# Variants of a minibinder against ribosome recycling factor

The target is ribosome recycling factor from Gammaproteobacteria.

Target sequence: MAQLIHILLPSFLRRVMRAYEAKAIIRDSGADLSRIGRSRNWRLSANREQLTALIHELEQTDEPSWRWVLTKLKESRGQLTQKELVNLVSRNPGISVKELVSLASCTIGEARAAIDIYEWQDD

Starting binder, the first template: MKEIIKELKEIHTKLWKIYYLLFYKDASEEEMDERIKEHGKGAKELDDLLERMDEIIDELEKQ

The predicted pose of the binder on its target:
Amino acid sequence: MAQLIHILLPSFLRRVMRAYEAKAIIRDSGADLSRIGRSRNWRLSANREQLTALIHELEQTDEPSWRWVLTKLKESRGQLTQKELVNLVSRNPGISVKELVSLASCTIGEARAAIDIYEWQDD
Amino acid sequence: MKEIIKELKEIHTKLWKIYYLLFYKDASEEEMDERIKEHGKGAKELDDLLERMDEIIDELEKQ
């Protein structure tokens, strides 16, 4: 069972245009998004797999006011581990180095290593 | 009810845009300070109403 990461989004509603579209994207990824008490601060709760998918989806949008949220998500998740990258390759057979860098926000070296590891495993 | 919730979200989005345009769009730092001093309580009240409206929308969606 994957552990949840809790991410503080200060003054979320005040800082995000098209807030209901943003909320839908976040909640559709499976993340919990809720206001903290009666404050203007919100909390996003998601496991690492949900965050990785959400980060990728938000990167495909062109709404500038959502970028600070994207930054917060990346900071809280941190970089994907090699095991996590290999799992992404296994779920996306034939993925290129460039495609994996885009999907996972990793370095070229990390993507190359993950693809090589997956291909070496035979099965 | 879902149509009413959709309309409330649209109204909220438009009000948020009006709030932004009135207070922050095209304002210099000096203009922004002046607008905040003249309308500080009013701007805060509008900001508070937008937050409360979102709370109500969230409550309606949970029903």

All structures and binding outcomes described here are computed predictions, not measurements.

1. The first round changes binder Glu51 to Arg. In helix 3, the glutamate lies against target Leu13 and forms salt bridges with Arg35 and Arg40. The variant comes out about level in the prediction, and the template stays. The arginine hydrogen-bonds to the backbone of target Arg38 but sits near the like charges of Arg14 and Arg35, while binder Asp47 and Asp48 lose their bridges to target Arg40. New contacts from helices 1 and 2 may offset these costs.

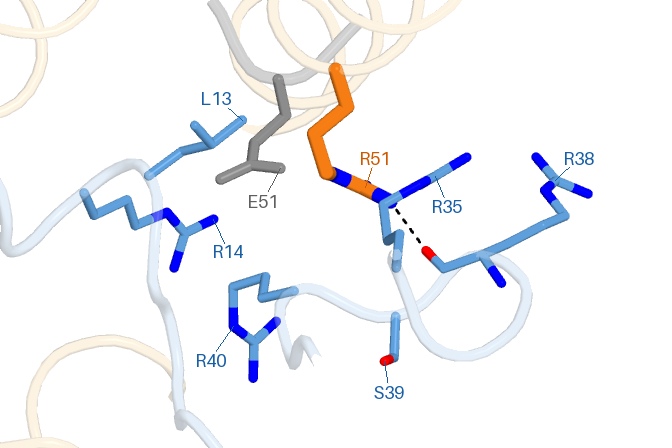
Glu51 to Arg, with the old side chain in gray, the new one in orange, and target Leu13, Arg14, Arg35, Arg38 and Arg40 in blue. Here and below, any dashes link polar atoms that lie close in one sampled model; the discussion ignores those that don't recur across predictions.

2. This round combines Trp16 to Asp in helix 1 with Asp54 to Glu and Ile57 to Leu in helix 3. The tryptophan touches target Leu13, Arg14 and Met17; the aspartate meets target Leu13, Tyr20, Lys23 and Arg35; and the isoleucine rests on that same tyrosine. The variant is inferior by the score. It cannot be placed reliably on the target, so loss of the large ring is only one possible cause.

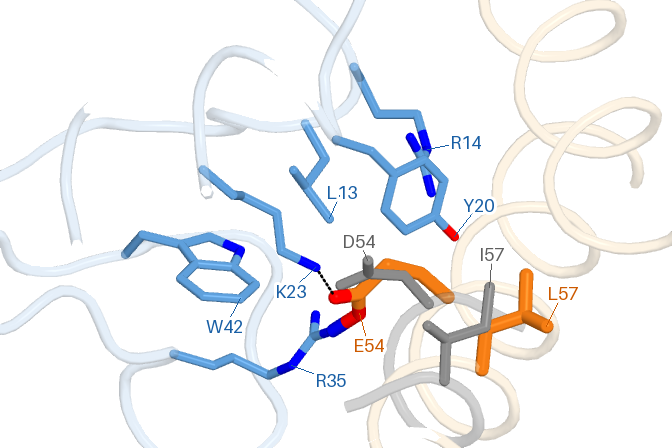
Asp54 to Glu and Ile57 to Leu, with target Leu13, Tyr20, Lys23 and Arg35.

3. The binder changes are Tyr24 to Leu in helix 1 and Asp47 to Glu in helix 3. The tyrosine has no lasting target contact, while the aspartate pairs with target Arg14 and Arg40. The variant comes out ahead and becomes the template. Glu47 keeps both bridges, and Leu24 finds no steady partner. Target Arg40 gains a bridge to binder Asp33 and loses those to Asp48 and Glu51, while binder Trp16 settles against target Leu13. The benefit may be indirect, and neither change can be credited alone.

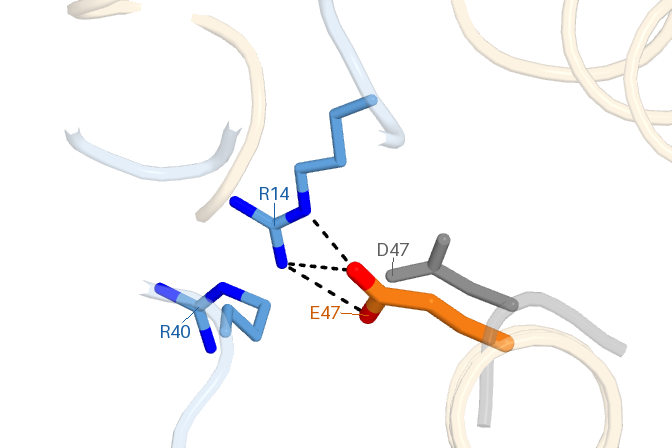
Asp47 to Glu, with target Arg14 and Arg40.

4. Helix 3 receives Gly42 to Val, Leu46 to Met and Glu51 to Ile. Of the old residues, only the glutamate engages the target, touching Leu13 and Arg40 and pairing with Arg35. The prediction puts this variant behind. Ile51 touches only target Arg35, which also loses its bridge to binder Asp54, and the other new residues make no steady contact. Reduced charge pairing may contribute, as may the effect of Val42 on the binder's own fold.

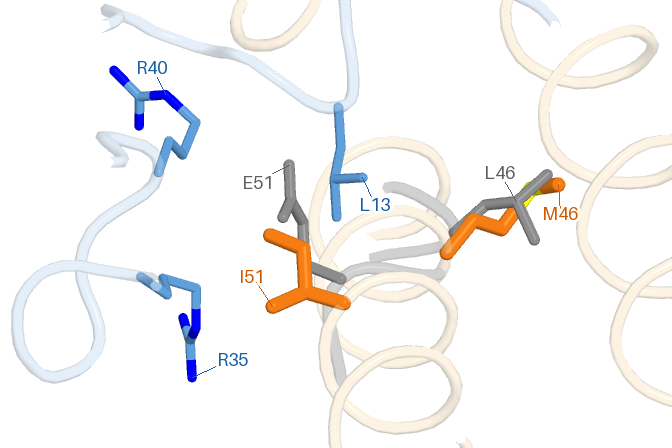
Glu51 to Ile and Leu46 to Met, with target Leu13, Arg35 and Arg40.

5. The change is Lys25 to Tyr, at a binder loop position with no persistent target contact. The result is essentially a tie, and the template is kept. The tyrosine also stays out of the interface, which probably explains the indifference.

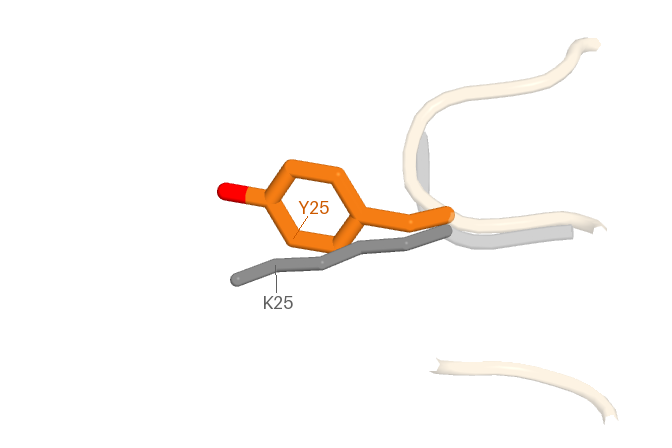
Lys25 to Tyr, with no target residue near enough to draw.

6. This round joins His12 to Asn and Thr13 to Ser in helix 1 with Met32 to Ile in helix 2. The histidine rests on target Tyr20, the threonine grazes target Arg18 and Tyr20, and the methionine lies against target Arg14 and Arg15. The variant comes out far behind. Asn12 hydrogen-bonds to target Tyr20, Ser13 only brushes it, and Ile32 touches target Arg14 but not Arg15. Shorter side chains plausibly cover these surfaces less well, though their effects cannot be separated.

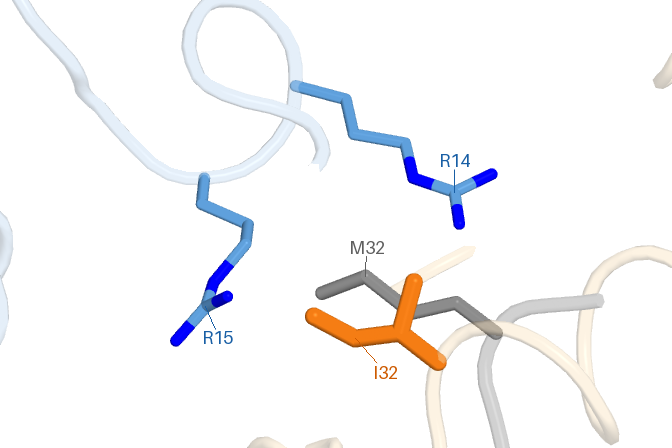
Met32 to Ile, with target Arg14 and Arg15.

7. In helix 2, Asp33 to Ala replaces a residue that forms salt bridges with target Arg14 and Arg40. By the score, the variant is on a par with the template, which stays. The alanine only skims target Arg14, but binder Ile36 now lies against it. The bridges seem dispensable, perhaps because binder Glu47 pairs with both arginines too.

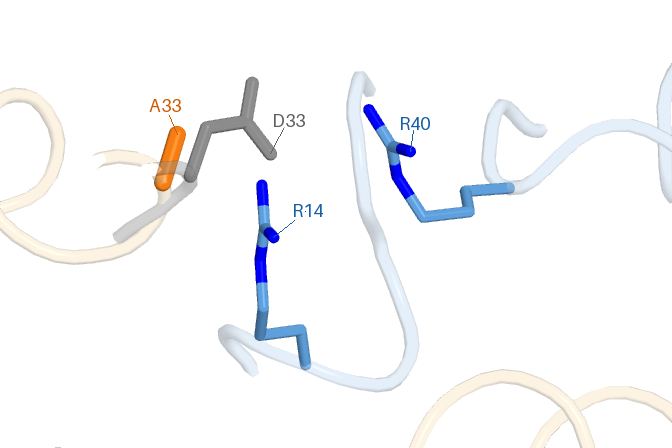
Asp33 to Ala, with target Arg14 and Arg40.

8. Helix 2 receives Asp33 to Lys and Ile36 to Lys. The aspartate pairs with target Arg14 and Arg40, and the isoleucine lightly touches the former. This variant falls behind in the prediction. Lys33 has no steady partner, and Lys36 sits near positively charged target Arg14. Binder Glu29 loses target Arg15, and binder Met32 loses target Arg14. Charge repulsion probably disturbs the seating of the helix.

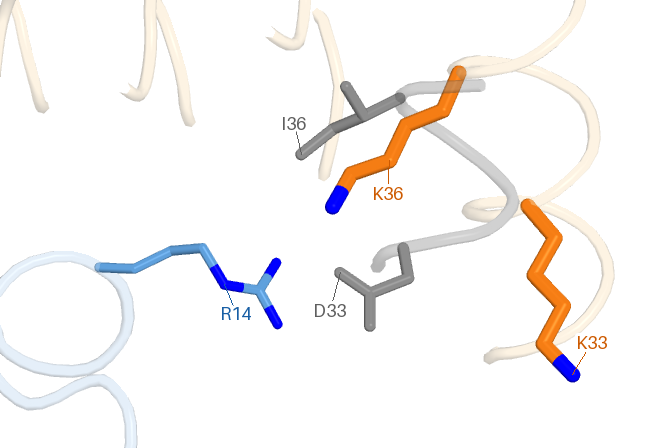
Asp33 to Lys and Ile36 to Lys, with target Arg14 and the old binder superposed on the new pose.

9. Binder Asp33, the partner of target Arg14 and Arg40, is varied alone as Asp33 to Trp. The result is inferior by the score. The ring makes only glancing contact with target Arg14, which now meets binder Leu24 and Ile36 instead of Met32. Since alanine is tolerated here, bulk is a likelier cause than lost charge.

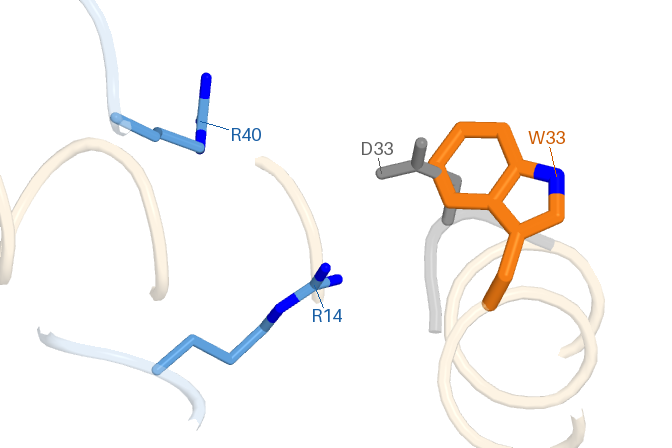
Asp33 to Trp, with target Arg14 and Arg40.

10. The binder changes are Asp33 to Asn, Glu47 to Gln and Glu51 to Phe. The first two acids pair with target Arg14 and Arg40, and the third with target Arg35. The variant comes out behind. Both amides hydrogen-bond to target Arg14, and the phenylalanine lies against target Leu13, Arg35 and Arg40. Neutralizing all three acids probably leaves this arginine cluster with too little countercharge.

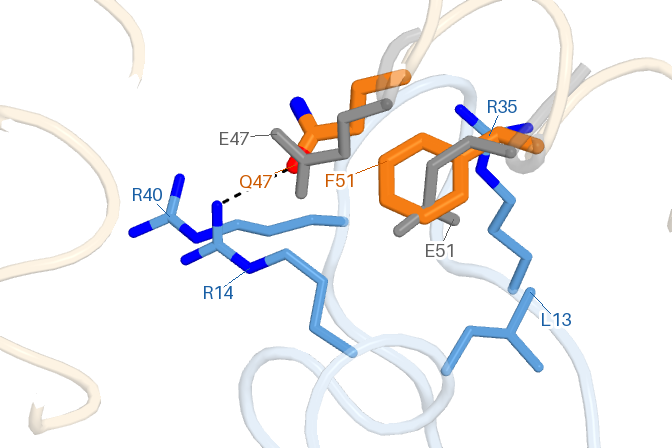
Glu51 to Phe and Glu47 to Gln, with target Leu13, Arg14, Arg35 and Arg40.

11. In helix 1, Trp16 to His replaces a ring that rests on target Leu13 and Arg14. The prediction puts the variant ahead, and it becomes the template. The histidine hydrogen-bonds to the backbone of both residues and lies against target Arg14 and Met17. Binder Leu24 also reaches target Arg14, and binder Asp48 replaces Asp33 as a partner of target Arg40. The smaller, more polar ring appears to suit the exposed backbone while still offering a flat surface for packing.

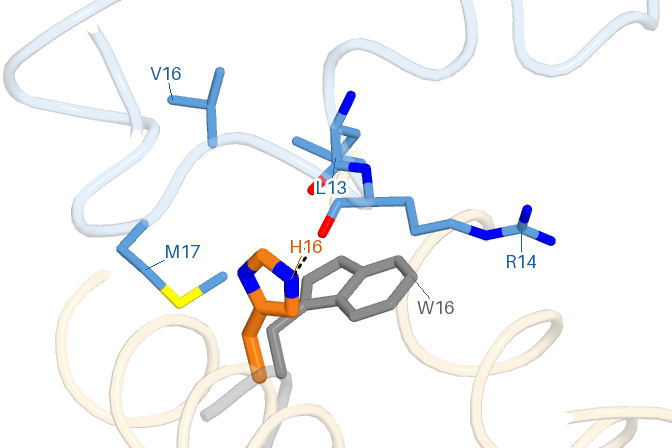
Trp16 to His, with target Leu13, Arg14, Val16 and Met17.

12. Glu47 to Asp returns this helix 3 position to its starting residue. The glutamate bridges to target Arg14 and Arg40 and lies along the latter. The variant is superior by the score and is carried forward. Asp47 keeps both bridges, while binder Glu29 gains contact with target Pro10 and binder Glu55 with target Arg35, although some bridges elsewhere lapse. The shorter acid may seat the binder better, at least with His16 present. This hints that Leu24 supplies the gain in round 3, without establishing it.

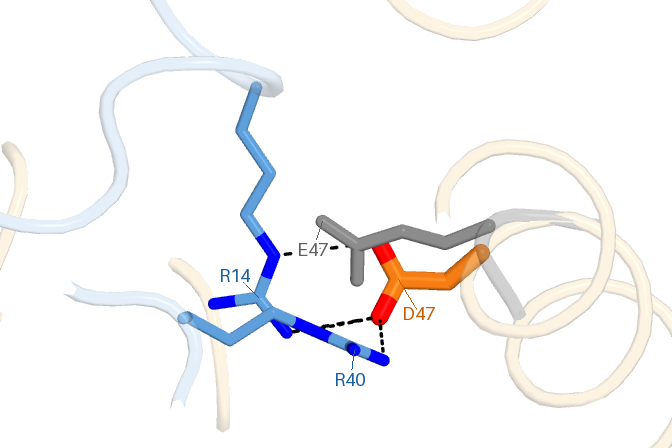
Glu47 to Asp, with target Arg14 and Arg40.

13. The change is Met32 to Trp, where helix 2 meets target Arg14 and Arg15. The variant finishes behind in the prediction. Tryptophan touches the same arginines, but binder Glu29 loses target Pro10 and Ser11, and binder Asp54 no longer packs against target Tyr20, though each acid gains a salt bridge. The bulky ring may shift the binder in a way that flexible methionine does not.

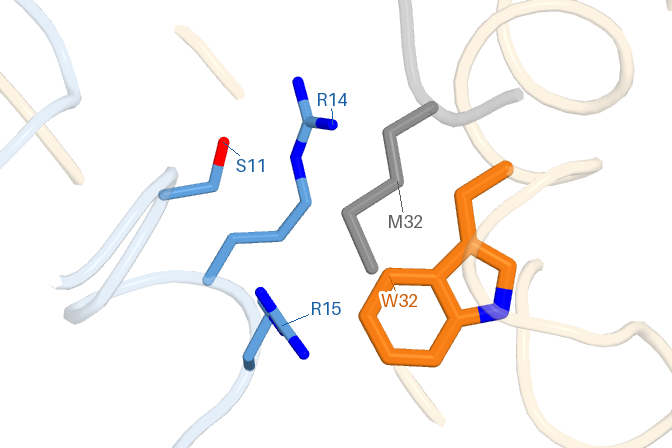
Met32 to Trp, with target Ser11, Arg14 and Arg15.

14. Each helix receives one change: Lys9 to Trp, Met32 to Gln and Asp48 to Trp. The lysine lies on target Tyr20, the methionine touches target Arg14 and Arg15, and the aspartate pairs with target Arg40. By the score, the variant is far inferior. No dependable bound arrangement emerges, so contacts cannot identify the cause; disturbing three parts of the interface together may be too much.

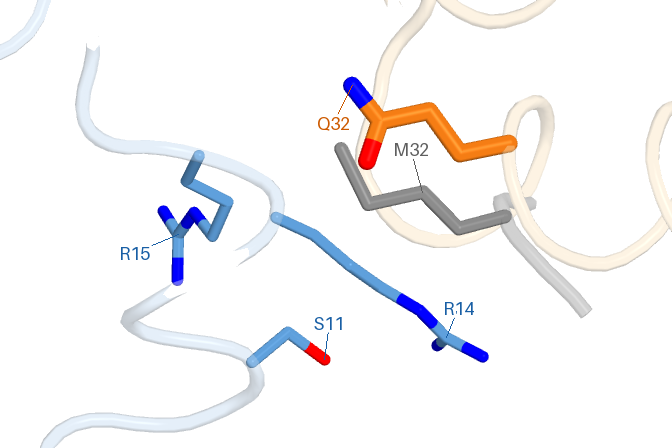
Met32 to Gln, with target Ser11, Arg14 and Arg15 and the variant superposed on the template's pose.

15. Helix 3 receives Leu46 to Met, Glu51 to Val and Asp58 to Glu. The leucine has no steady target contact, the glutamate touches target Leu13 and Arg40 and pairs with Arg35, and the aspartate pairs with target Lys23 and Arg27. The variant comes out ahead and becomes the template. Met46 stays off the target, Val51 rests on target Arg40, and Glu58 retains both bridges. Binder Thr13 also closes onto target Arg18. The compact valine or the longer acid may improve the fit, but neither is tested alone, and Met46 also appears in the inferior variant of round 4.

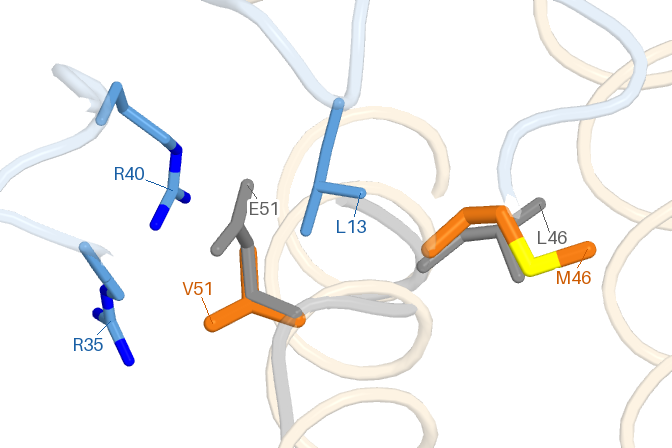
Glu51 to Val and Leu46 to Met, with target Leu13, Arg35 and Arg40.

16. In helix 1, Thr13 to Gln replaces a residue lying against target Arg18. The prediction is about even, so the template is unchanged. Glutamine keeps that contact, reaches target Tyr20, and hydrogen-bonds to the backbone of target Tyr20 and Glu21. The cost of ordering a flexible side chain and removing its water may cancel these gains.

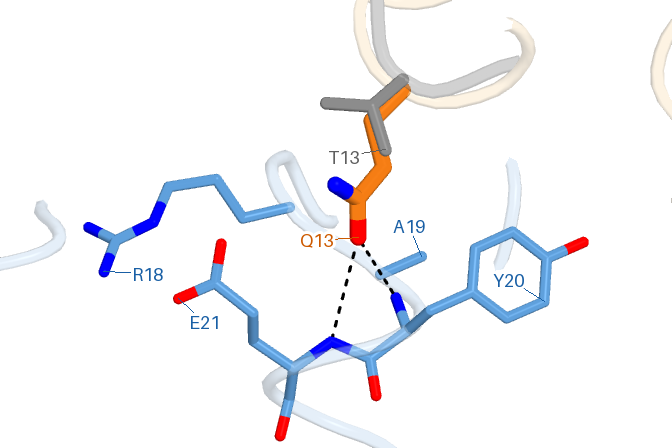
Thr13 to Gln, with target Arg18, Ala19, Tyr20 and Glu21.

17. The binder changes are His16 to Leu, Ile36 to Asp and Asp48 to Gln. The histidine hydrogen-bonds to the backbone of target Leu13 and Arg14, the isoleucine grazes that arginine, and the aspartate pairs with target Arg40. The variant lands far behind in the prediction. Leu16 touches target Leu13 and Arg14 without hydrogen bonds, Gln48 has no steady partner, and binder Tyr20 loses target Met17. New bridges from Asp36 to target Arg14 and Arg40 do not compensate. Given round 11, losing the histidine is a likely contributor.

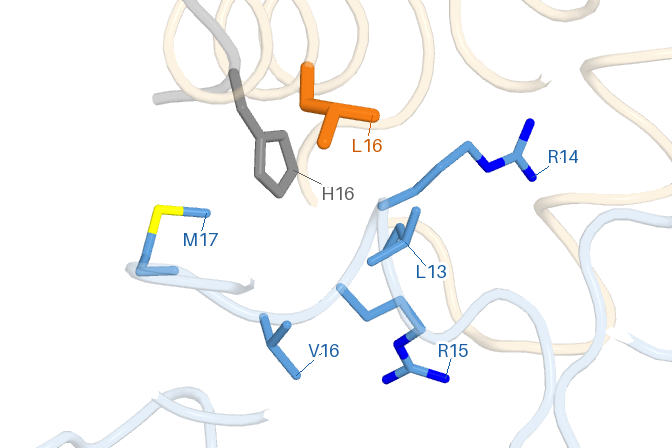
His16 to Leu, with target Leu13, Arg14 and Met17.

The best design overall is the template from round 15, which comes out far ahead of the start in the prediction. It carries Trp16 to His, Tyr24 to Leu, Leu46 to Met, Glu51 to Val and Asp58 to Glu.

Final sequence: MKEIIKELKEIHTKLHKIYYLLFLKDASEEEMDERIKEHGKGAKEMDDLLVRMDEIIEELEKQ

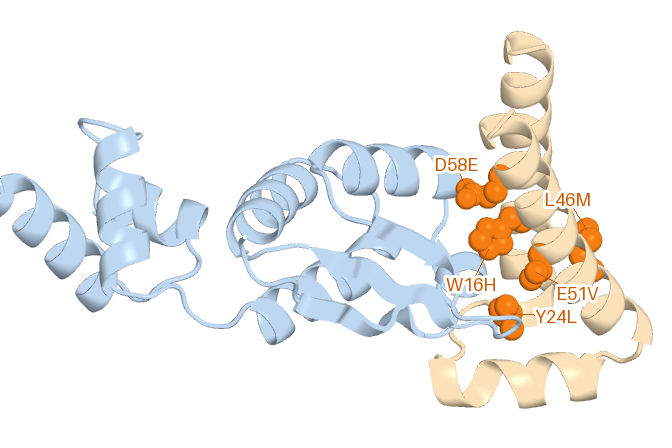
The final complex, with the target in pale blue, the binder in pale orange, and side chains that differ from the start as orange spheres.

The predictions favor a binder that meets this arginine-rich surface with well-placed acids. Binder Asp47 pairs with target Arg14 and Arg40, and is preferred to glutamate in the one direct comparison. Binder Asp48, Asp54, Glu55 and Glu58 extend the pairing across target Arg40, Lys23, Arg35, Arg38 and Arg27. Not every acid is needed: binder position 33 tolerates alanine, and position 51 holds valine in the best design.

At binder position 16, the predictions favor histidine, which both packs and hydrogen-bonds to the target backbone. They also favor keeping flexible binder Met32 against target Arg14 and Arg15. Binder Lys9, His12 and Ile57 surround target Tyr20 and appear worth retaining, although each is changed only in combination. The predictions disfavor tryptophan at binder position 32 or 33, added lysines in helix 2 near target Arg14, and neutralizing several central acids at once. Extra contacts alone do not ensure stronger predicted binding.